A nanobody against a Shewanella peptidase domain

The target was a peptidase S24/S26A/S26B/S26C domain-containing protein from Shewanella, and the sequence used may cover just one domain of it. The site was a largely hydrophobic surface of beta strands and neighboring loops, with some polar and charged residues among them.

The target sequence was: MFGINLYRVAGASMQPRIPAGSFVLCMSAFHRTRLKVGEIYLFDHPRLGELIKTLVKIDSAGNLWFKGENNTSISSQGMGPIRSGRVIGKVTLIISA

The starting nanobody was: QVQLVESGGGSVQAGGSLRLSCAASGSISSFDMLGWYRQAPGKQRELVAAILVRGITLYADFVKGRFTISRDNAKNTVYLQMNSLKPEDTAVYYCKAQRALGGEPPRTYDYWGQGTQVTVSS

Predicted starting complex, target first:
């Protein structure tokens, strides 16, 4: 990914924050040491592939924990801890459907 | 399969202007992002400018108002007007078109041109 990519979010797991059918702009030029709870990231889950979810916790070991915005999403527990090196980009713009 | 062909590159003195064109083999109205990137020797390819859905435009900070991206859907062509060129703008310029597909995982189809050389002499 060269700096930016535009993705279409088809699923409902990020509603209402990202309505299904919305576009999100994803920027790879971010500082991995500046990951912020409450922000939305694209990451490569070791089992599930690429996901767009909300960062909800950075634990004392530096692991990242994500969730969707509603009960239709896989839970944070189900996703498990994510290493920061798996973060692909930061969602910086939501273009709502 | 969409092909993108850049043209309009060349050599120019510092302070000069060039207009790059990117002709697509198919309709550009179907893409969700159209953009220009550049790559100088020994550097990574970097965004210069993009047009997104709803006509949203983005410019890299180094552009500083000197470049303008535009499109002509009837001609299936994307343009980059480059004014006040500096030697540091010397690079190969690439056109990119992207279709954003929904799904889990989210996917894109990316199409790249082969590039056009821009050389700015002091």
């Amino acid at each position: 990914m060269f700096g930016i990519n535009l993705y279409r979010v088809a699923g409902a797991s990020m509603q209402p924050r990202i309505p299904a059918g919305s576009f999100v702009l994803c920027m790879s030029a971010f500082h991995r040491t500046r990951l912020k709870v409450g922000e939305i990231y694209l990451f490569d889950h070791p089992r599930l592939g690429e996901l767009i979810k909300t960062l909800v916790k950075i634990d004392s070991a530096g692991n990242l924990w994500f969730k969707g915005e509603n009960n239709t999403s896989i839970s944070s527990q189900g996703m498990g801890p994510i290493r920061s090196g798996r973060v692909i980009g930061k969602v910086t713009l939501i273009i709502s459907a | 399969q969409v092909q993108l062909v850049e043209s309009g590159g060349g050599s120019v003195q510092a302070g000069g202007s060039l207009r790059l064109s990117c002709a697509a083999s198919g309709s550009i109205s179907s893409f969700d992002m159209l953009g220009w990137y550049r790559q100088a020797p020994g550097k990574q390819r970097e965004l210069v400018a993009a047009i997104l859905v709803r006509g949203i435009t983005l410019y890299a900070d180094f552009v500083k108002g000197r470049f303008t991206i535009s499109r002509d859907n009837a001609k299936n062509t994307v343009y980059l007007q480059m004014n006040s060129l500096k030697p540091e703008d010397t690079a190969v310029y690439y056109c990119k078109a992207q279709r954003a597909l929904g799904g889990e995982p989210p996917r894109t189809y990316d199409y790249w041109g082969q590039g056009t050389q821009v050389t700015v002499s002091s």

All structures and outcomes here were computed rather than measured. Residues are numbered sequentially along each chain, not by an antibody scheme.

In the starting model, the binder's framework covered target F2 and I4, CDR1 met target I4, L6 and F23, and CDR2 gathered around target I95. CDR3 reached from target N5 across Y7 to E50 and I52. Each trial was built on and compared with the best design so far, called the reference.

Trial 1 made the change D32N in CDR1, and predicted binding was much weaker. Binder D32 had rested against target F23, whereas the variant could not be placed reliably. Asparagine has nearly the shape of aspartate without the charge, so charge may have mattered, although contact with a phenyl ring did not explain why.

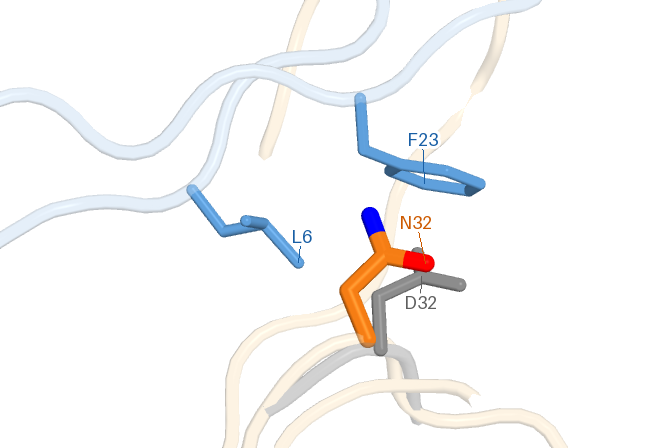
D32N laid onto the earlier design's pose, with the old side chain in gray, the new one in orange, and target L6 and F23 in blue. Only one of the repeated predictions is pictured each time, with dashes for its possible hydrogen bonds; the text counts only contacts that most of the models share.

Trial 2 introduced G102N in CDR3, which was favored by the calculation. The glycine had only grazed target R8 and A10. Asparagine settled against R8, and binder E104 gained a hydrogen bond to the backbone of target G11. A small polar side chain plausibly filled unused space beside the arginine. This design became the reference.

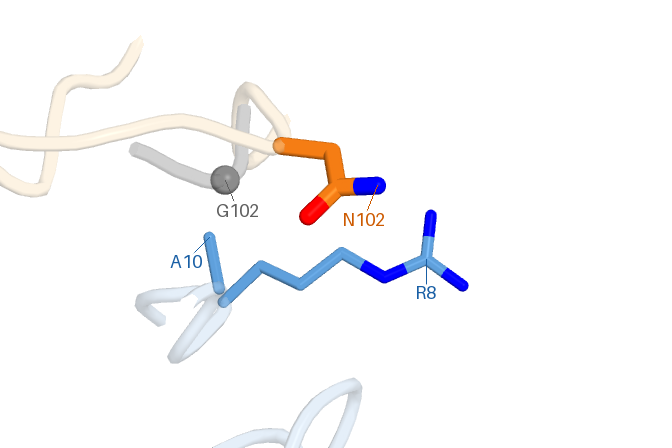
G102N beside target R8 and A10.

Trial 3 applied D32N to the new reference, and it underperformed badly in silico. Where binder D32 had touched target F23, there was again no dependable arrangement, so the improved CDR3 did not compensate.

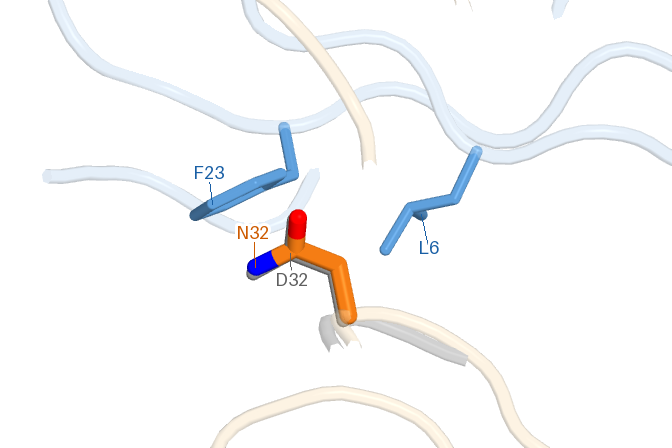
D32N with target L6 and F23.

Trial 4 combined D32Q with L101G, a pair strongly disfavored by the calculation. Binder D32 had met target F23, and binder L101 had brushed target R8; the variant's position was uncertain. Glutamine also removed the charge at position 32, but glycine could have loosened CDR3, so neither change could be blamed alone.

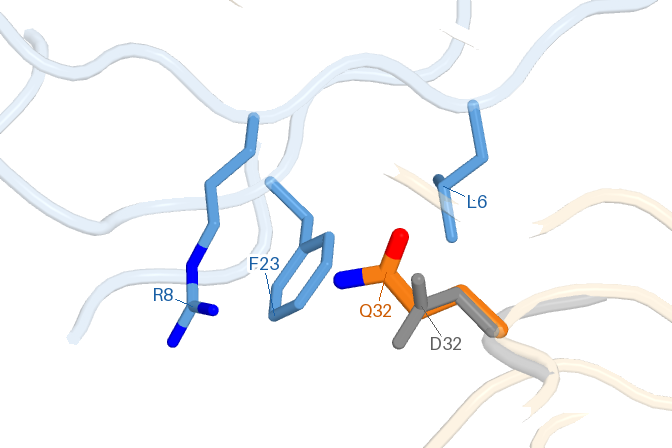
D32Q laid onto the earlier design's pose, near target L6, R8 and F23.

Trial 5 paired Q98V with P106V in CDR3, and predicted binding was much stronger. Binder Q98 had hydrogen-bonded to target N5 and the backbone of L6, residues that valine only skimmed. Binder V106 kept the proline's contacts with target Y7 and I52 and added E50, including a hydrogen bond between the two backbones. Proline lacks a backbone NH, while valine has one and suits extended strands, which may have allowed this pairing.

Nearby, binder N102 gained contact with target A10, and binder E104 exchanged its bond to target G11 for contact with L51 and a salt bridge to K53. The two changes were never tested separately, and both entered the reference.

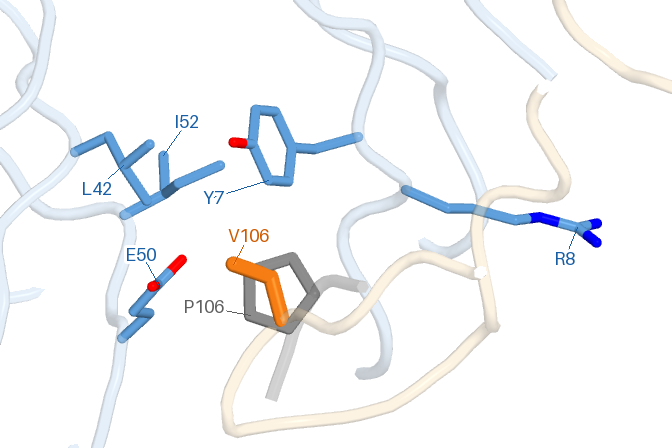
P106V among target Y7, R8, L42, E50 and I52.

Trial 6 tested T108K in CDR3, which underperformed by a wide margin in silico. Binder T108 had lain against target Y7, but lysine found no lasting partner. The nanobody shifted, separating its M33 and L47 from target I4 and its Y37 from target F2. A long, charged side chain probably fitted poorly where a compact one had met the ring.

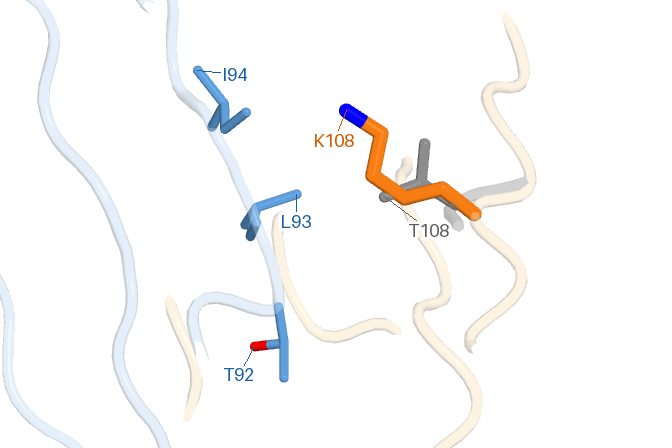
T108K with the old binder laid onto the new pose, showing target T92, L93 and I94.

Trial 7 returned to D32N, and the calculation strongly disfavored it once more. Binder D32 still lay beside target F23 in the reference, and the asparagine variant still gave no trustworthy complex.

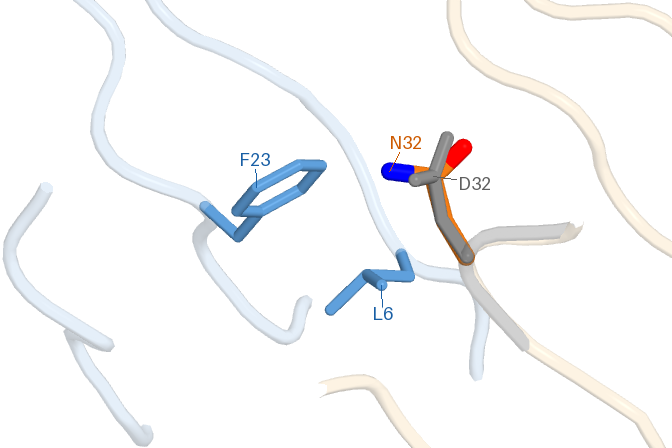
D32N laid onto the earlier design's pose, beside target L6 and F23.

Trial 8 made the CDR3 change G103Q, which outperformed the reference in silico. Glutamine, like glycine, made only glancing contact with target R8 and A10. Farther away, target I4 gained contact with binder Y37 and lost it with binder M33. The local contacts did not explain the gain, though replacing glycine may have steadied the loop. The change was carried forward.

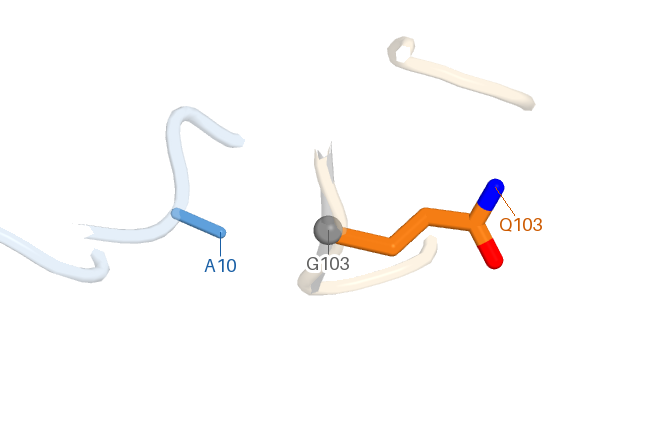
G103Q near target A10.

Trial 9 introduced E104Y in CDR3, and predicted binding became far weaker. Binder E104 had leaned on target L51 while pairing with the positive charge of target K53. Tyrosine is bulkier and cannot make that salt bridge, which may be why the variant found no convincing placement.

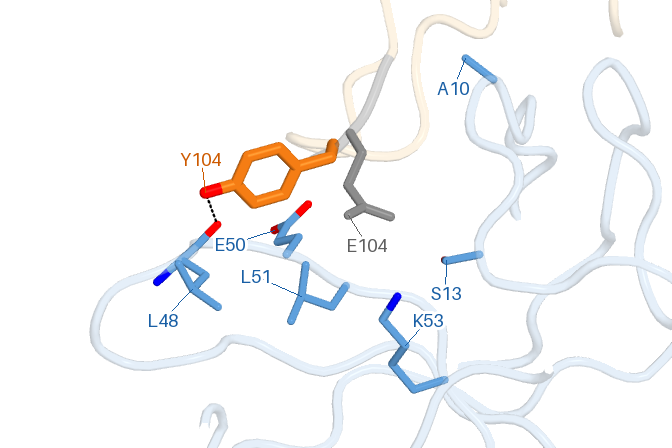
E104Y with target A10, S13, L48, E50, L51 and K53.

Trial 10 tested R54A in CDR2, and it was heavily disfavored by the calculation. Binder R54 had hydrogen-bonded to the backbone of target S96, and with alanine the complex could not be modelled with confidence. The arginine's reach and hydrogen-bond donors probably helped secure this edge of the site.

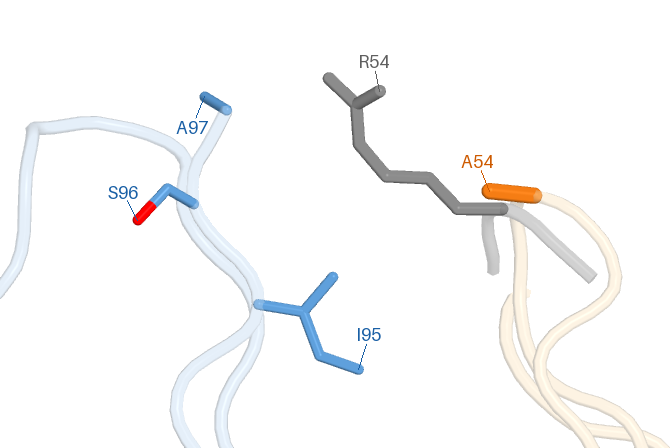
R54A laid onto the earlier design's pose, near target I95, S96 and A97.

Trial 11 tried E104T, which greatly underperformed in silico. Threonine held no consistent contact, giving up target L51 and K53, and binder Y37 lost its packing with target I4. Both a large and a small neutral replacement had now fared poorly, suggesting that glutamate's charge and reach mattered.

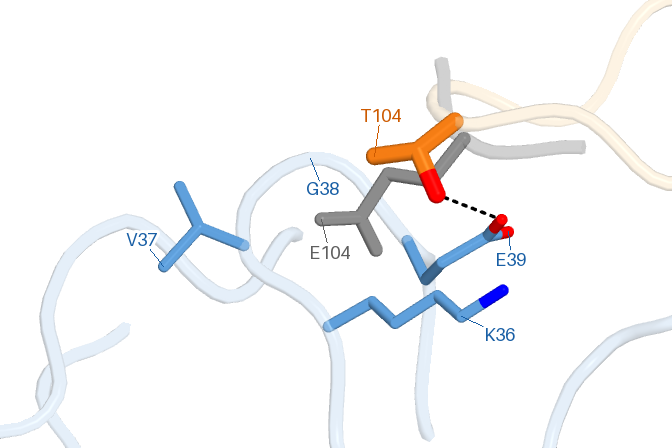
E104T with the old binder laid onto the new pose, showing target K36, V37, G38 and E39.

Trial 12 brought together K96Q and D110P in CDR3, and predicted binding was much weaker. Both original binder residues had hydrogen-bonded to target N5, and the variant had no reliable orientation. Disturbing those bonds, removing two charges or constraining the backbone with proline could each have contributed.

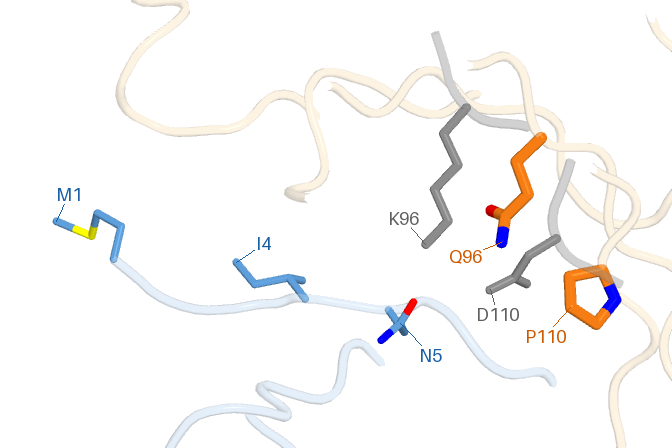
K96Q and D110P with target M1, I4 and N5.

Trial 13 made the change P105N, which the calculation strongly disfavored. Binder P105 had nestled against target G49 and E50, while the asparagine variant's placement was unresolved. The proline ring may have supplied both a contact surface and a stiff link between binder E104 and V106.

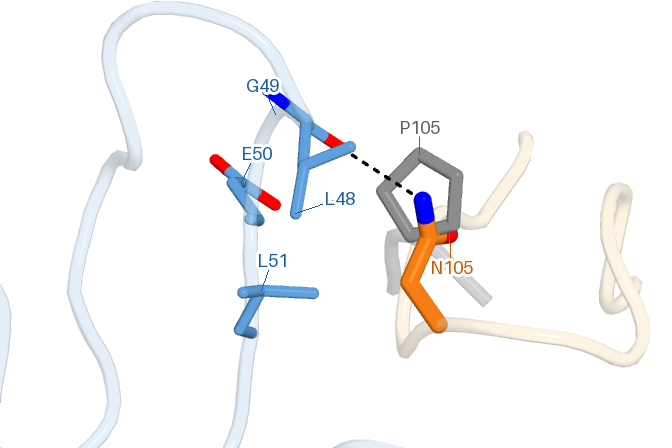
P105N beside target L48, G49, E50 and L51.

Trial 14 tested L52I in CDR2, and predicted binding was essentially unchanged. Isoleucine kept the leucine's contact with target I95 and added target L6, while binder Y37 lost its packing with target I4. This hydrophobic patch seemed to accept either isomer, and the reference kept leucine.

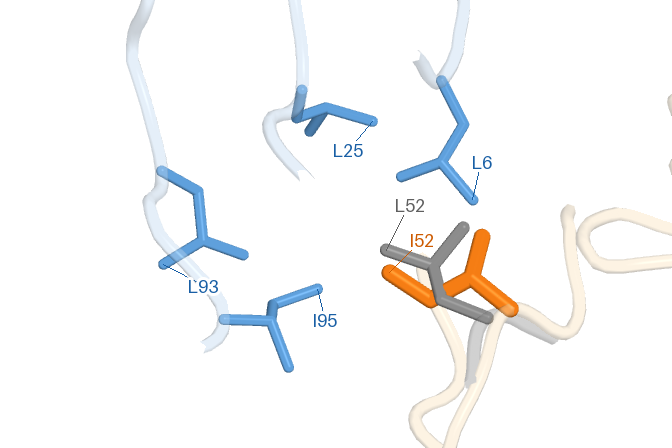
L52I among target L6, L25, L93 and I95.

Trial 15 combined M33F in CDR1 with R54T in CDR2, and the pair underperformed severely in silico. Binder M33 had touched target L6, and binder R54 had bonded to the backbone of target S96; no dependable complex emerged afterward. The result agreed with the earlier loss of that arginine, leaving the effect of phenylalanine unknown.

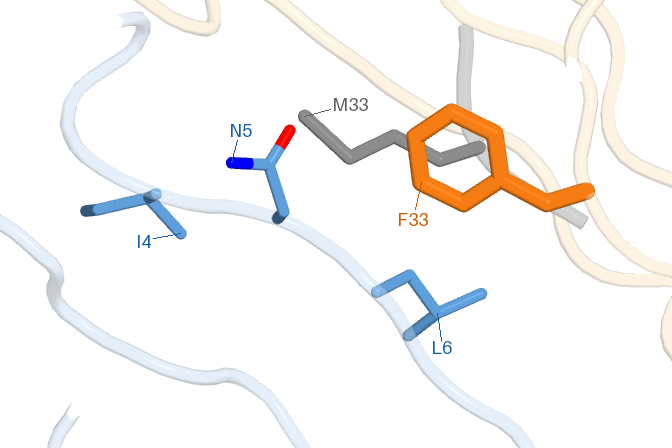
M33F near target I4, N5 and L6.

Trial 16 introduced V53T in CDR2, and predicted binding was far weaker. Binder V53 had sat against target F23 and I95, but the variant could not be positioned with any certainty. Threonine swaps a methyl for a hydroxyl at similar size, so the likely cost was placing a polar group against nonpolar side chains.

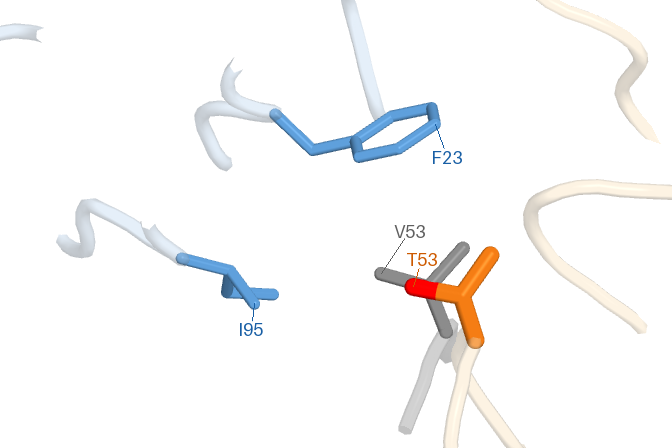
V53T laid onto the earlier design's pose, with target F23 and I95.

The best design overall was the one from trial 8, carrying Q98V, G102N, G103Q and P106V, all in CDR3. Its predicted binding was much stronger than that of the starting nanobody, and its interface was modelled with confidence.

Its sequence was: QVQLVESGGGSVQAGGSLRLSCAASGSISSFDMLGWYRQAPGKQRELVAAILVRGITLYADFVKGRFTISRDNAKNTVYLQMNSLKPEDTAVYYCKAVRALNQEPVRTYDYWGQGTQVTVSS

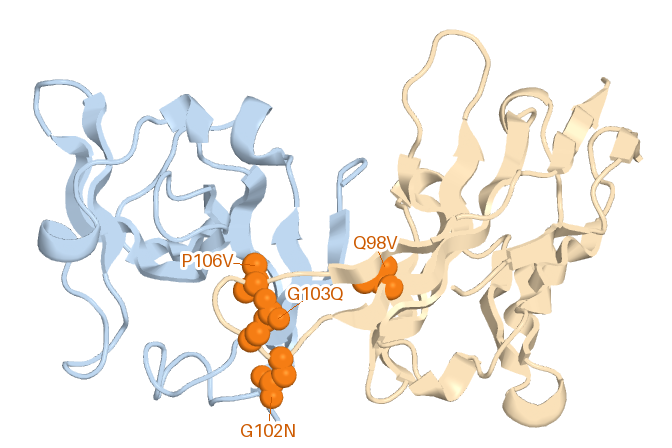
The whole final complex, with the target in pale blue, the binder in pale orange, and side chains that differ from the start as orange spheres.

So what did this target want from a binder? The predictions favored nonpolar cover over its hydrophobic face: binder V53 against target F23 and I95, and leucine or isoleucine at binder position 52. The framework also covered target F2 and I4, though those binder residues were never varied. Around that face, the predictions favored keeping binder D32, an arginine at 54 reaching the target backbone, and the K96 and D110 pair at target N5.

Along the binder's CDR3, they favored asparagine and glutamine over glycine at 102 and 103, glutamate at 104 for target K53, proline at 105, and compact threonine at 108 against target Y7. Valines at 98 and 106 were favored together, with the latter bonding backbone to backbone with target E50. They argued against neutralizing binder positions 32 or 104, shortening 54, making 53 polar, replacing proline 105 with asparagine, or putting a long, charged side chain at 108.